Designing a helical minibinder for a Rap1a immunity protein

The site on this Rap1a immunity protein domain-containing protein, from Gammaproteobacteria, poses a mixed chemical problem. Its helices expose glycine, alanine and leucine, with charged side chains nearby, so a binder must cover a greasy surface while accommodating polar neighbors. Nothing here has been assayed: all structures and effects on binding are model predictions.

Target sequence: MNVRLLATTLVTLLLTLHATSAIALTMKQVSDICHSSSSECSDHPIIRAYVGGALDLLATLDERTDYLGKVYCKKPKELFDVPTIIRFMELRSEQYATDNAMLVLVRYLEEHGGCKP

Starting binder: QKLSPEEIAEILRSAVTAVIDGSAHNREALERAMEILFSFFEEFAEEQGSPEAEALLDGYRQLFELVIERSQ

The predicted pose of the binder on its target:
């Protein structure tokens, strides 16, 4: 085996592994996107897609399954409001800066979803 | 043609709704169908060459996995 061929193969493999690694947005990335525009963060297309789509998934699971039964017990739809979620995420952004933004969303449900006695 | 993040979210929302409606009473079937759905959209996002679409889909997959973990 030629050393140059082996090295080229390893570099190519590393590049392909890196290229296949999609990473969900961190809270810092969400905050940076929000501050990149003078408009409301909840109106930003990427934020609306990210948070709005996540809330749509959760709403569907809540309506059709029992998967949310330990994190979301309160049924009012006001918890599924993009501006409200963004406000909570911003309040926690320093604490969770390197964390997955979706974890912060689940934390929101755990804190405000009404499952705790 | 590249799709905007909003267009991808809308298409995914419609697909998720259809999958959940078709399999809501069978947890194993729902989880398998959602895995297939996420895998399909992840391949689509790679073909689009859209880091934004890839981040959205990874985020939605991780959210679903977190919800499953919490449901146990």
């Amino acid at each position: 085996m030629n050393v140059r061929l082996l090295a080229t193969t390893l570099v190519t493999l590393l590049l392909t592994l890196h290229a296949t690694s999609a990473i969900a947005l961190t809270m810092k990335q969400v905050s940076d996107i929000c501050h990149s525009s003078s408009s409301e963060c909840s109106d930003h297309p990427i934020i609306r897609a990210y948070v709005g789509g996540a809330l749509d998934l959760l709403a569907t699971l809540d309506e059709r399954t029992d998967y949310l039964g330990k994190v979301y017990c309160k049924k009012p739809k006001e918890l599924f409001d993009v501006p409200t979620i963004i406000r909570f995420m911003e309040l926690r952004s320093e604490q969770y800066a390197t964390d997955n933004a979706m974890l912060v969303l689940v934390r929101y449900l755990e804190e405000h979803g009404g499952c705790k006695p | 043609q590249k799709l905007s993040p909003e267009e991808i979210a809308e298409i995914l929302r419609s697909a998720v709704t259809a999958v959940i409606d078709g399999s809501a009473h069978n947890r194993e079937a729902l989880e398998r169908a959602m895995e297939i759905l996420f895998s399909f959209f992840e391949e689509f996002a790679e073909e689009q060459g859209s880091p934004e679409a890839e981040a959205l889909l990874d985020g939605y997959r991780q959210l679903f996995e977190l919800v499953i973990e919490r449901s146990q």

Binder helix 3 runs along the nonpolar surface, helix 1 reaches target D56 and R64, and helix 2 meets target Y67. Each mutant is built on and compared with the reference, the best design so far. All replacements are in the binder.

The first mutant is V16K+A24W+Q72E. Binder V16 grazes target L57, A24 rests on target R64, and the Q72 backbone hydrogen-bonds to target K70. The combination is predicted to destabilize the complex severely, and no reliable pose emerges. Lysine beside a leucine may be costly, but the three replacements cannot be separated.

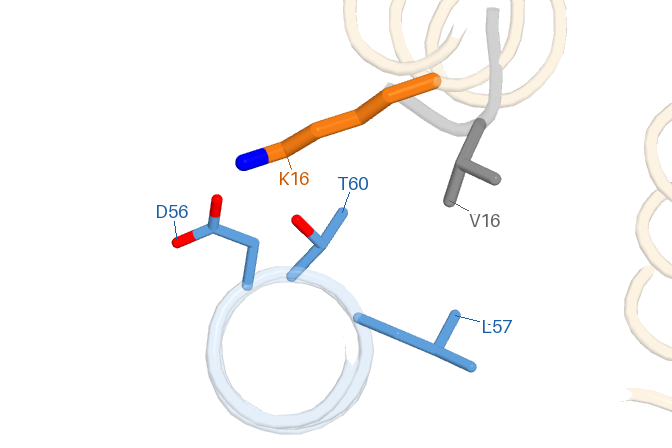
V16K overlaid on the earlier pose near target D56, L57 and T60, with the old side chain gray, the new one orange and target residues blue. Only one of the repeated predictions is pictured each time, with dashes for its possible hydrogen bonds; only those that persist from model to model count as bonds in the text.

In E31M+A55G+G59Q, the original E31 brushes target Y67, A55 packs against target L25, and G59 lightly meets target A24, Y50 and M102. Predicted binding falls far below the reference, with no trustworthy pose. Glycine may loosen helix 3, and glutamine may not fit where there was no side chain.

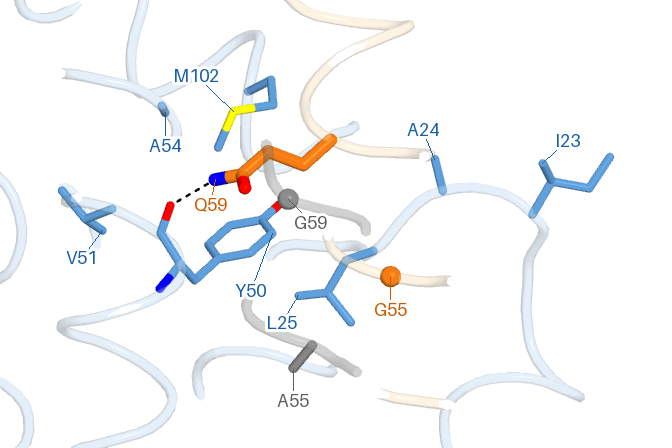
G59Q and A55G with target A24, L25, Y50 and M102.

I68M+R70K changes an isoleucine on target Y67 and an arginine that lies on target V71 and V106 and pairs with target E110. The modelled interaction is reinforced. M68 stays on the tyrosine, while K70 keeps the arginine's partners and also packs against E110. Lysine may fit that salt bridge more snugly, though methionine could equally be responsible. This becomes the reference.

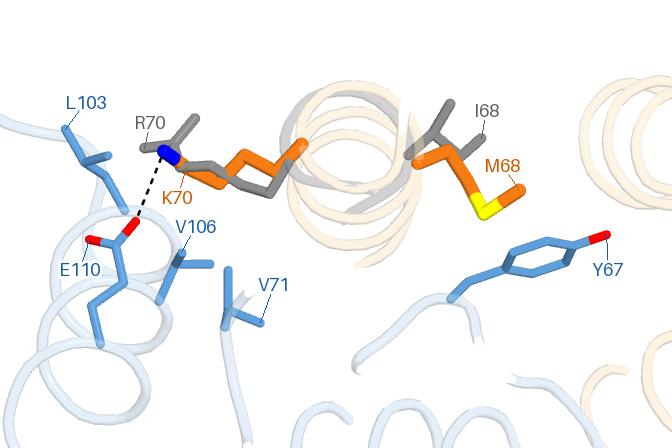
R70K and I68M with target Y67, V71, V106 and E110.

Next is E6D+R27P. Binder E6 touches target P45, and R27 lies against target Y67 with a backbone hydrogen bond to it. The predicted effect on binding is unfavorable. D6 pairs with target R48, and P27 still touches Y67, but the backbone bond passes to binder A24, which leaves target R64. Proline has no amide hydrogen to donate, which may explain the rearrangement.

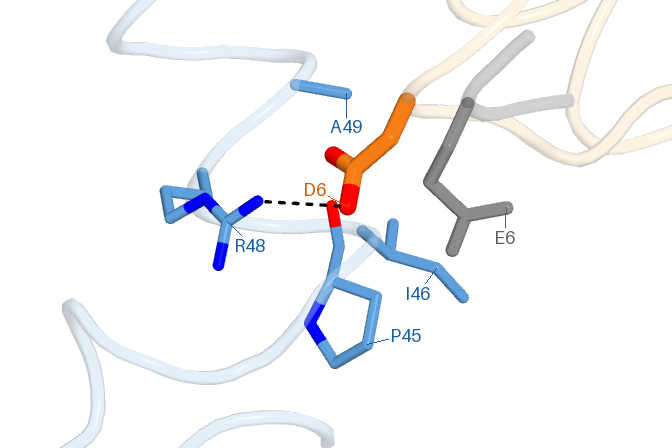
E6D with target P45, R48 and A49.

R13V+R27P+Y60H repeats the proline, removes the R13 salt bridge to target D56, and replaces a tyrosine that covers target Y50, G53 and A54 and bonds to the target A49 backbone. My read of the prediction is probably no real difference in affinity. V13 touches D56, P27 again lacks the backbone bond, and H60 hydrogen-bonds to the target backbone at Y50 and A54. Gains and losses may cancel, and the reference stands.

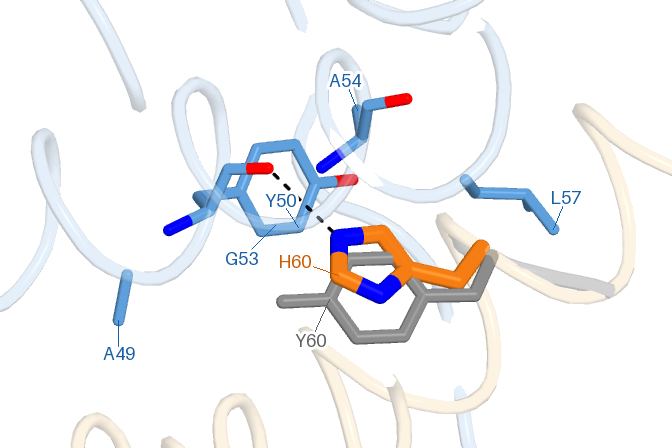
Y60H with target A49, Y50, G53 and A54.

In I20M+E46D+M68L, the outgoing I20 nestles among target T60, L61 and R64, E46 has no lasting partner, and M68 touches target Y67. The complex is predicted to be much less stable and has no dependable pose. Losing the branched shape of I20 is a plausible cause, though it is not isolated.

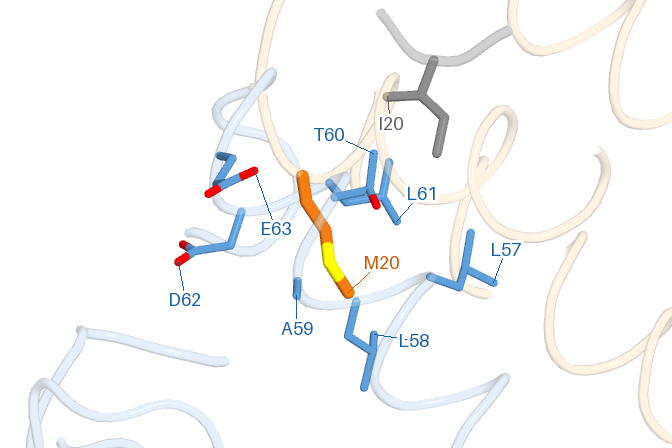
I20M overlaid on the earlier pose near target L57, T60 and L61.

E6R+R13E+L56K alters the glutamate on target P45, the arginine paired with target D56, and a leucine on target A49 and Y50. Computed binding shows a large loss, and the model cannot place the binder confidently. E13 would face a like charge and K56 would bring charge into a nonpolar contact, so either could be responsible.

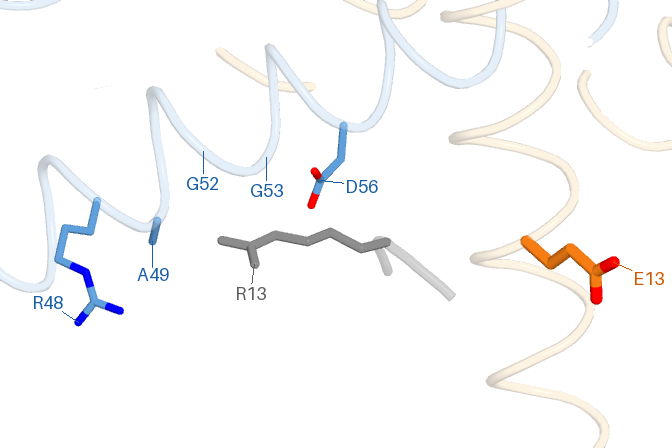
R13E overlaid on the earlier pose near target G52, G53 and D56.

D21P+K70E replaces two salt-bridging residues, D21 opposite target R64 and K70 opposite target E110. The predicted interaction is badly undermined, leaving no credible pose. Proline probably distorts the end of helix 1, and E70 would likely repel E110.

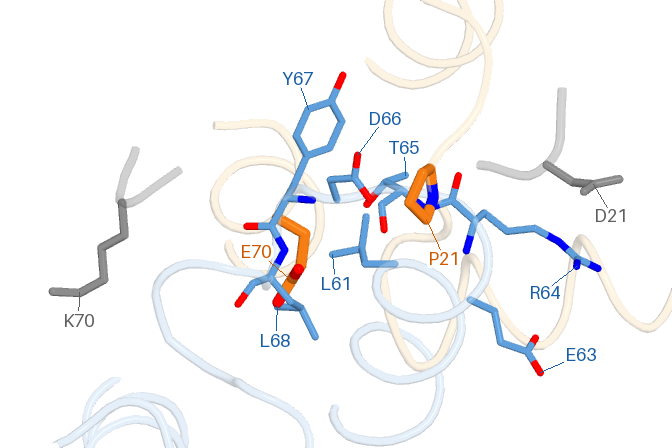
K70E and D21P overlaid on the earlier pose, with target R64, Y67 and L68.

A24W+E52W enlarges the alanine on target R64 and a glutamate that just reaches target I46. The computed effect on binding is essentially null, so neither is kept. W24 lies on R64 and W52 on target I46 and A49, while binder L56 loses A49. The added bulk seems to trade one contact for another, and A24W alone is unlikely to explain the first mutant.

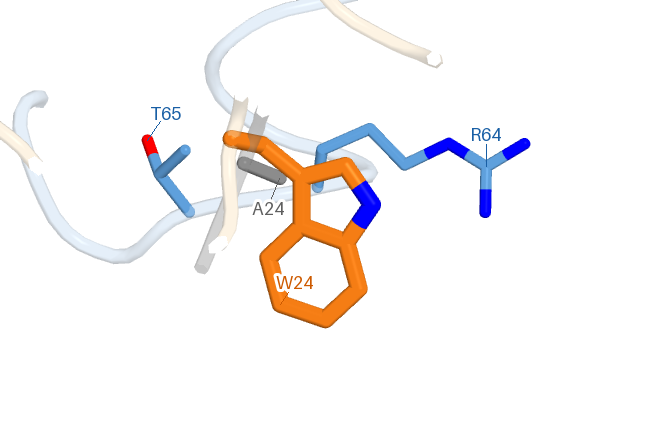
A24W with target R64 and T65.

R27P+D58Q pairs the proline at target Y67 with a change to D58, which touches target I23 and A24 and bonds to the latter's backbone. The model suggests a probable loss in affinity. Q58 keeps the packing without the hydrogen bond, and P27 again cedes its backbone bond to binder A24. Either change could account for the drop.

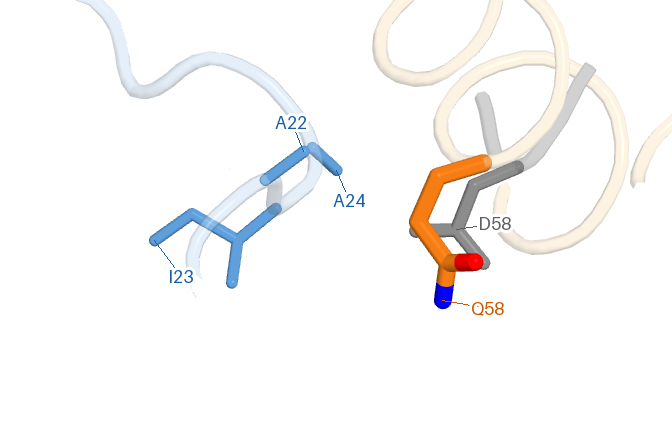
D58Q with target A22, I23 and A24.

In E6D+E46R+S71M, the old E6 touches target P45, E46 is free of the target, and S71 sits against target Y67. The set is predicted to destabilize the complex greatly. D6 only skims target A49, R46 finds no partner, and M71 reaches target Y67 and L68. Binder L63 loses target L57, and binder K70 approaches the like-charged target R107. The larger residue at 71 may shift helix 3.

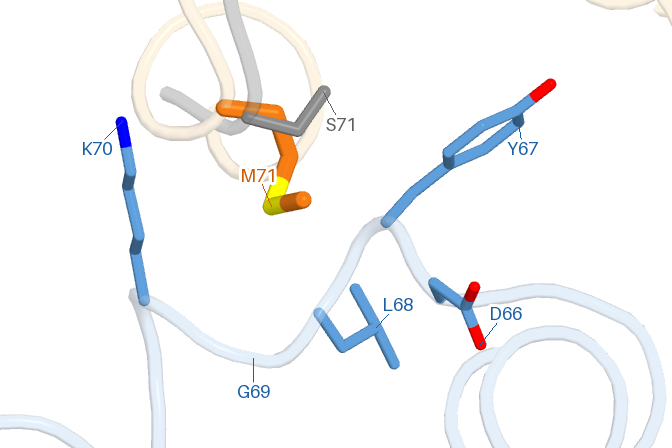
S71M with target Y67, L68 and K70.

R27D+L63M changes the arginine on target Y67 and a leucine surrounded by target A54, L57, L58, M102 and L105. Predicted binding comes out below the reference. D27 still hydrogen-bonds to Y67, though no longer through its backbone, and M63 keeps the leucine's neighbors except L105. Branched leucine may fill this hollow better, but the aspartate is also a suspect.

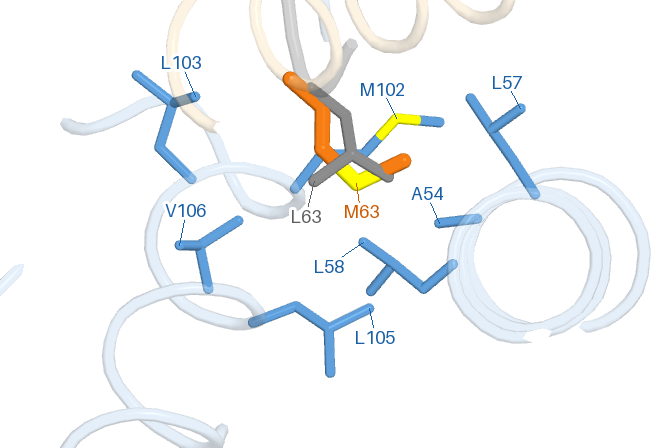
L63M with target A54, L57, L58, M102 and L105.

A24T+R27W replaces the alanine on target R64 and the arginine on target Y67. The modelled interaction is sharply weakened, with no convincing pose. Since position 24 has accepted tryptophan, size there seems an unlikely cause; threonine's branching or the bulk of W27 may disturb this turn.

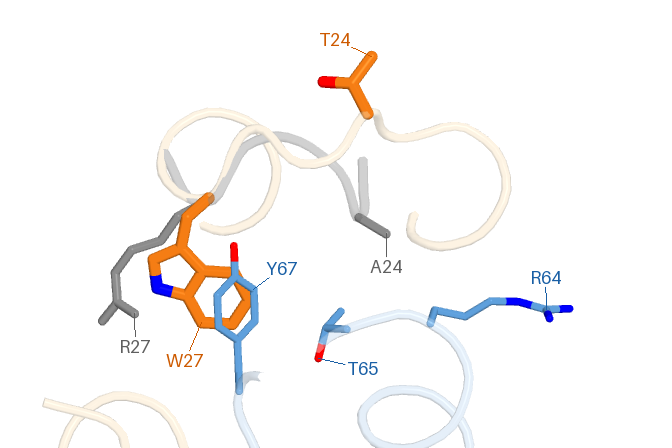
R27W and A24T overlaid on the earlier pose near target R64, T65 and Y67.

In T17R+E46R+Y60H, the original T17 grazes target T60, E46 makes no steady contact, and Y60 covers target Y50, G53 and A54. The predicted effect on binding is favorable. R17 packs on T60 despite the nearby positive target R64, R46 stays unengaged, and H60 again bonds to the target backbone at Y50 and A54. A compact polar ring may suit this flat patch, although its earlier appearance gave only parity in other company. All three pass into the new reference.

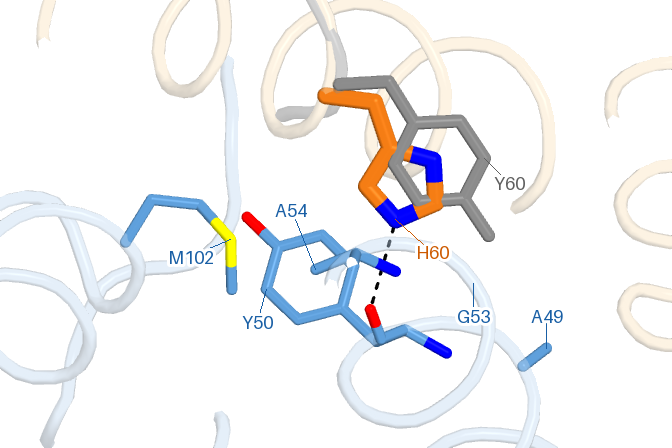
Y60H with target Y50, G53, A54 and M102.

Q62D+M68W changes a glutamine hydrogen-bonded to target N100 and the methionine on target Y67. I read the prediction as a probable loss in affinity. D62 keeps the bond, but W68 moves to target T65, and binder D21 loses target R64 and nears the like-charged target E63. The large ring may be displacing this end of the interface.

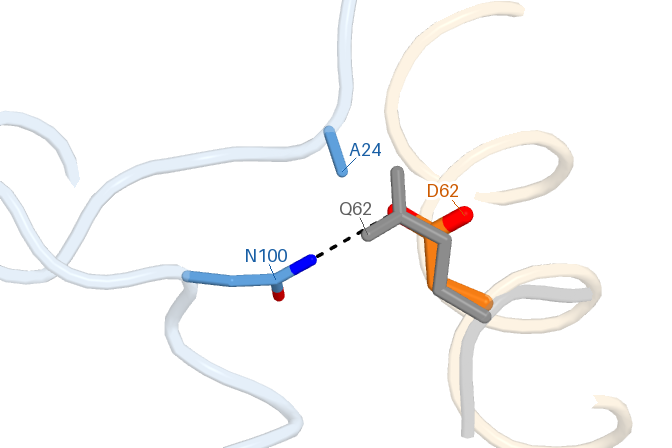
Q62D with target A24 and N100.

A24G+L66I involves the alanine on target R64 and a leucine on target L103 and V106. The stability of the complex is predicted to stay about the same. G24 gives up R64 for a backbone bond to target Y67, and I66 keeps the leucine's partners. Both positions appear to have some latitude, and the reference is unchanged.

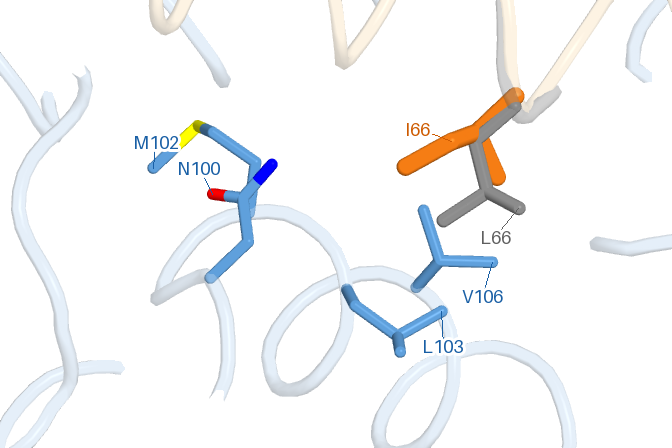
L66I with target M102, L103 and V106.

In E6Y+R27M, the outgoing E6 lightly touches target P45 and A49, and R27 holds its backbone bond and packing with target Y67. Computed binding drops far below the reference. Y6 has no stable partner, M27 shifts to target R64, and binder D21 loses its salt bridge there. Arginine may help keep helix 2 in register, though position 27 never changes alone.

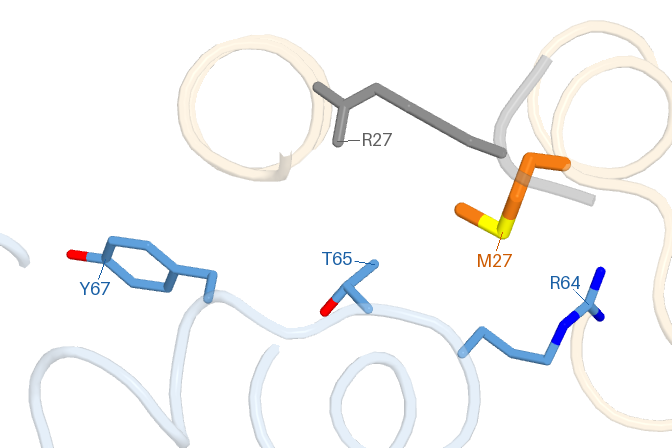
R27M with target R64, T65 and Y67.

D21N+Q62V replaces the aspartate paired with target R64 and the glutamine bonded to target N100. The predicted interaction is strengthened. N21 holds R64 by a neutral hydrogen bond, and V62 packs on target N100 and M102. Binder R17 is no longer close to R64 and takes over the salt bridge to target D56 from R13. Better nonpolar cover and better placed charge may both contribute. This becomes the reference.

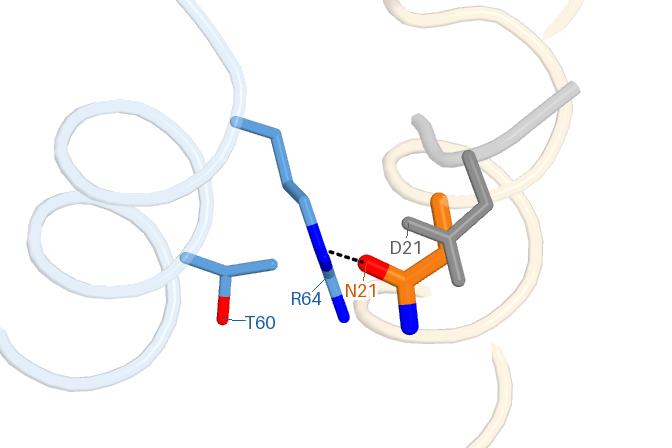
D21N with target T60 and R64.

E54I+H60M changes a glutamate on target I23 and the histidine, which now rests on target G53. The modelled effect on binding is unfavorable. I54 touches target A22 and I23, and M60 reaches target G53 and L57. The extra nonpolar contacts do not explain the loss.

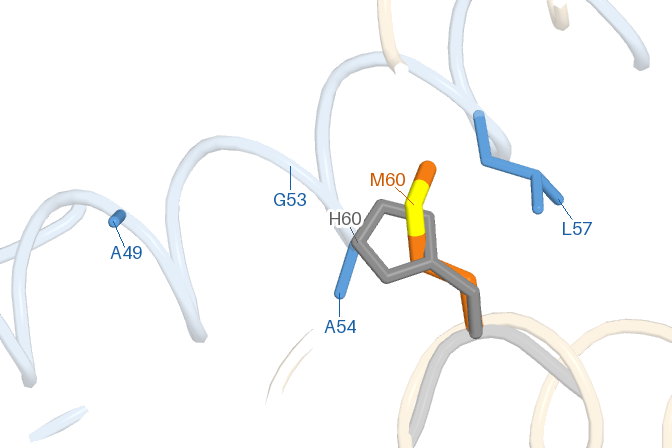
H60M with target G53, A54 and L57.

The best design overall carries T17R+D21N+E46R+Y60H+Q62V+I68M+R70K. It has a confidently modelled interface and is predicted to bind far better than the start.

Final binder: QKLSPEEIAEILRSAVRAVINGSAHNREALERAMEILFSFFEEFAREQGSPEAEALLDGHRVLFELVMEKSQ

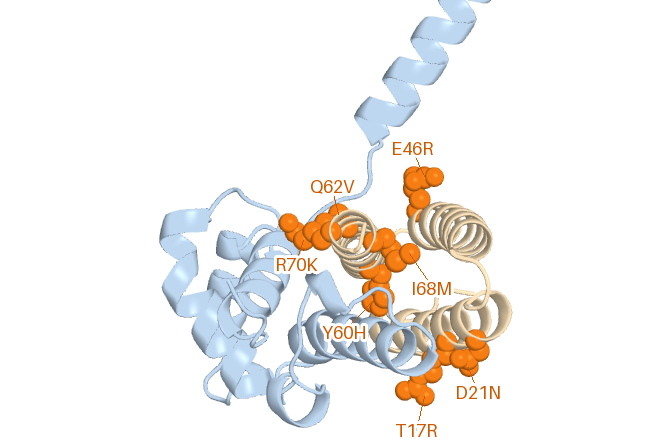
The final complex, with the target pale blue, the binder pale orange and side chains that differ from the start as orange spheres.

The predictions favor a nonpolar face on binder helix 3: L56 on target A49 and Y50, L63, F64 and V67 across target L57, L58, L61 and L68, and V62 with leucine or isoleucine at 66 along target M102 to V106. Histidine at 60 suits the patch around target G53, and medium-sized M68 and small S71 lie against target Y67. On helix 1, branched I20 fits among target T60, L61 and R64.

Around this core, the model favors positive binder residues opposite target D56 and E110, here R17 and K70, a hydrogen-bonding residue at 21 facing target R64, and R27 against target Y67. It argues against acids at binder 13 or 70, charge at 16 or 56, proline at 21, replacing R27, and extra bulk at 59 or 71 or tryptophan at 68. Every mutant combines replacements, so these preferences remain inferences, and added contacts alone do not reliably improve predicted binding.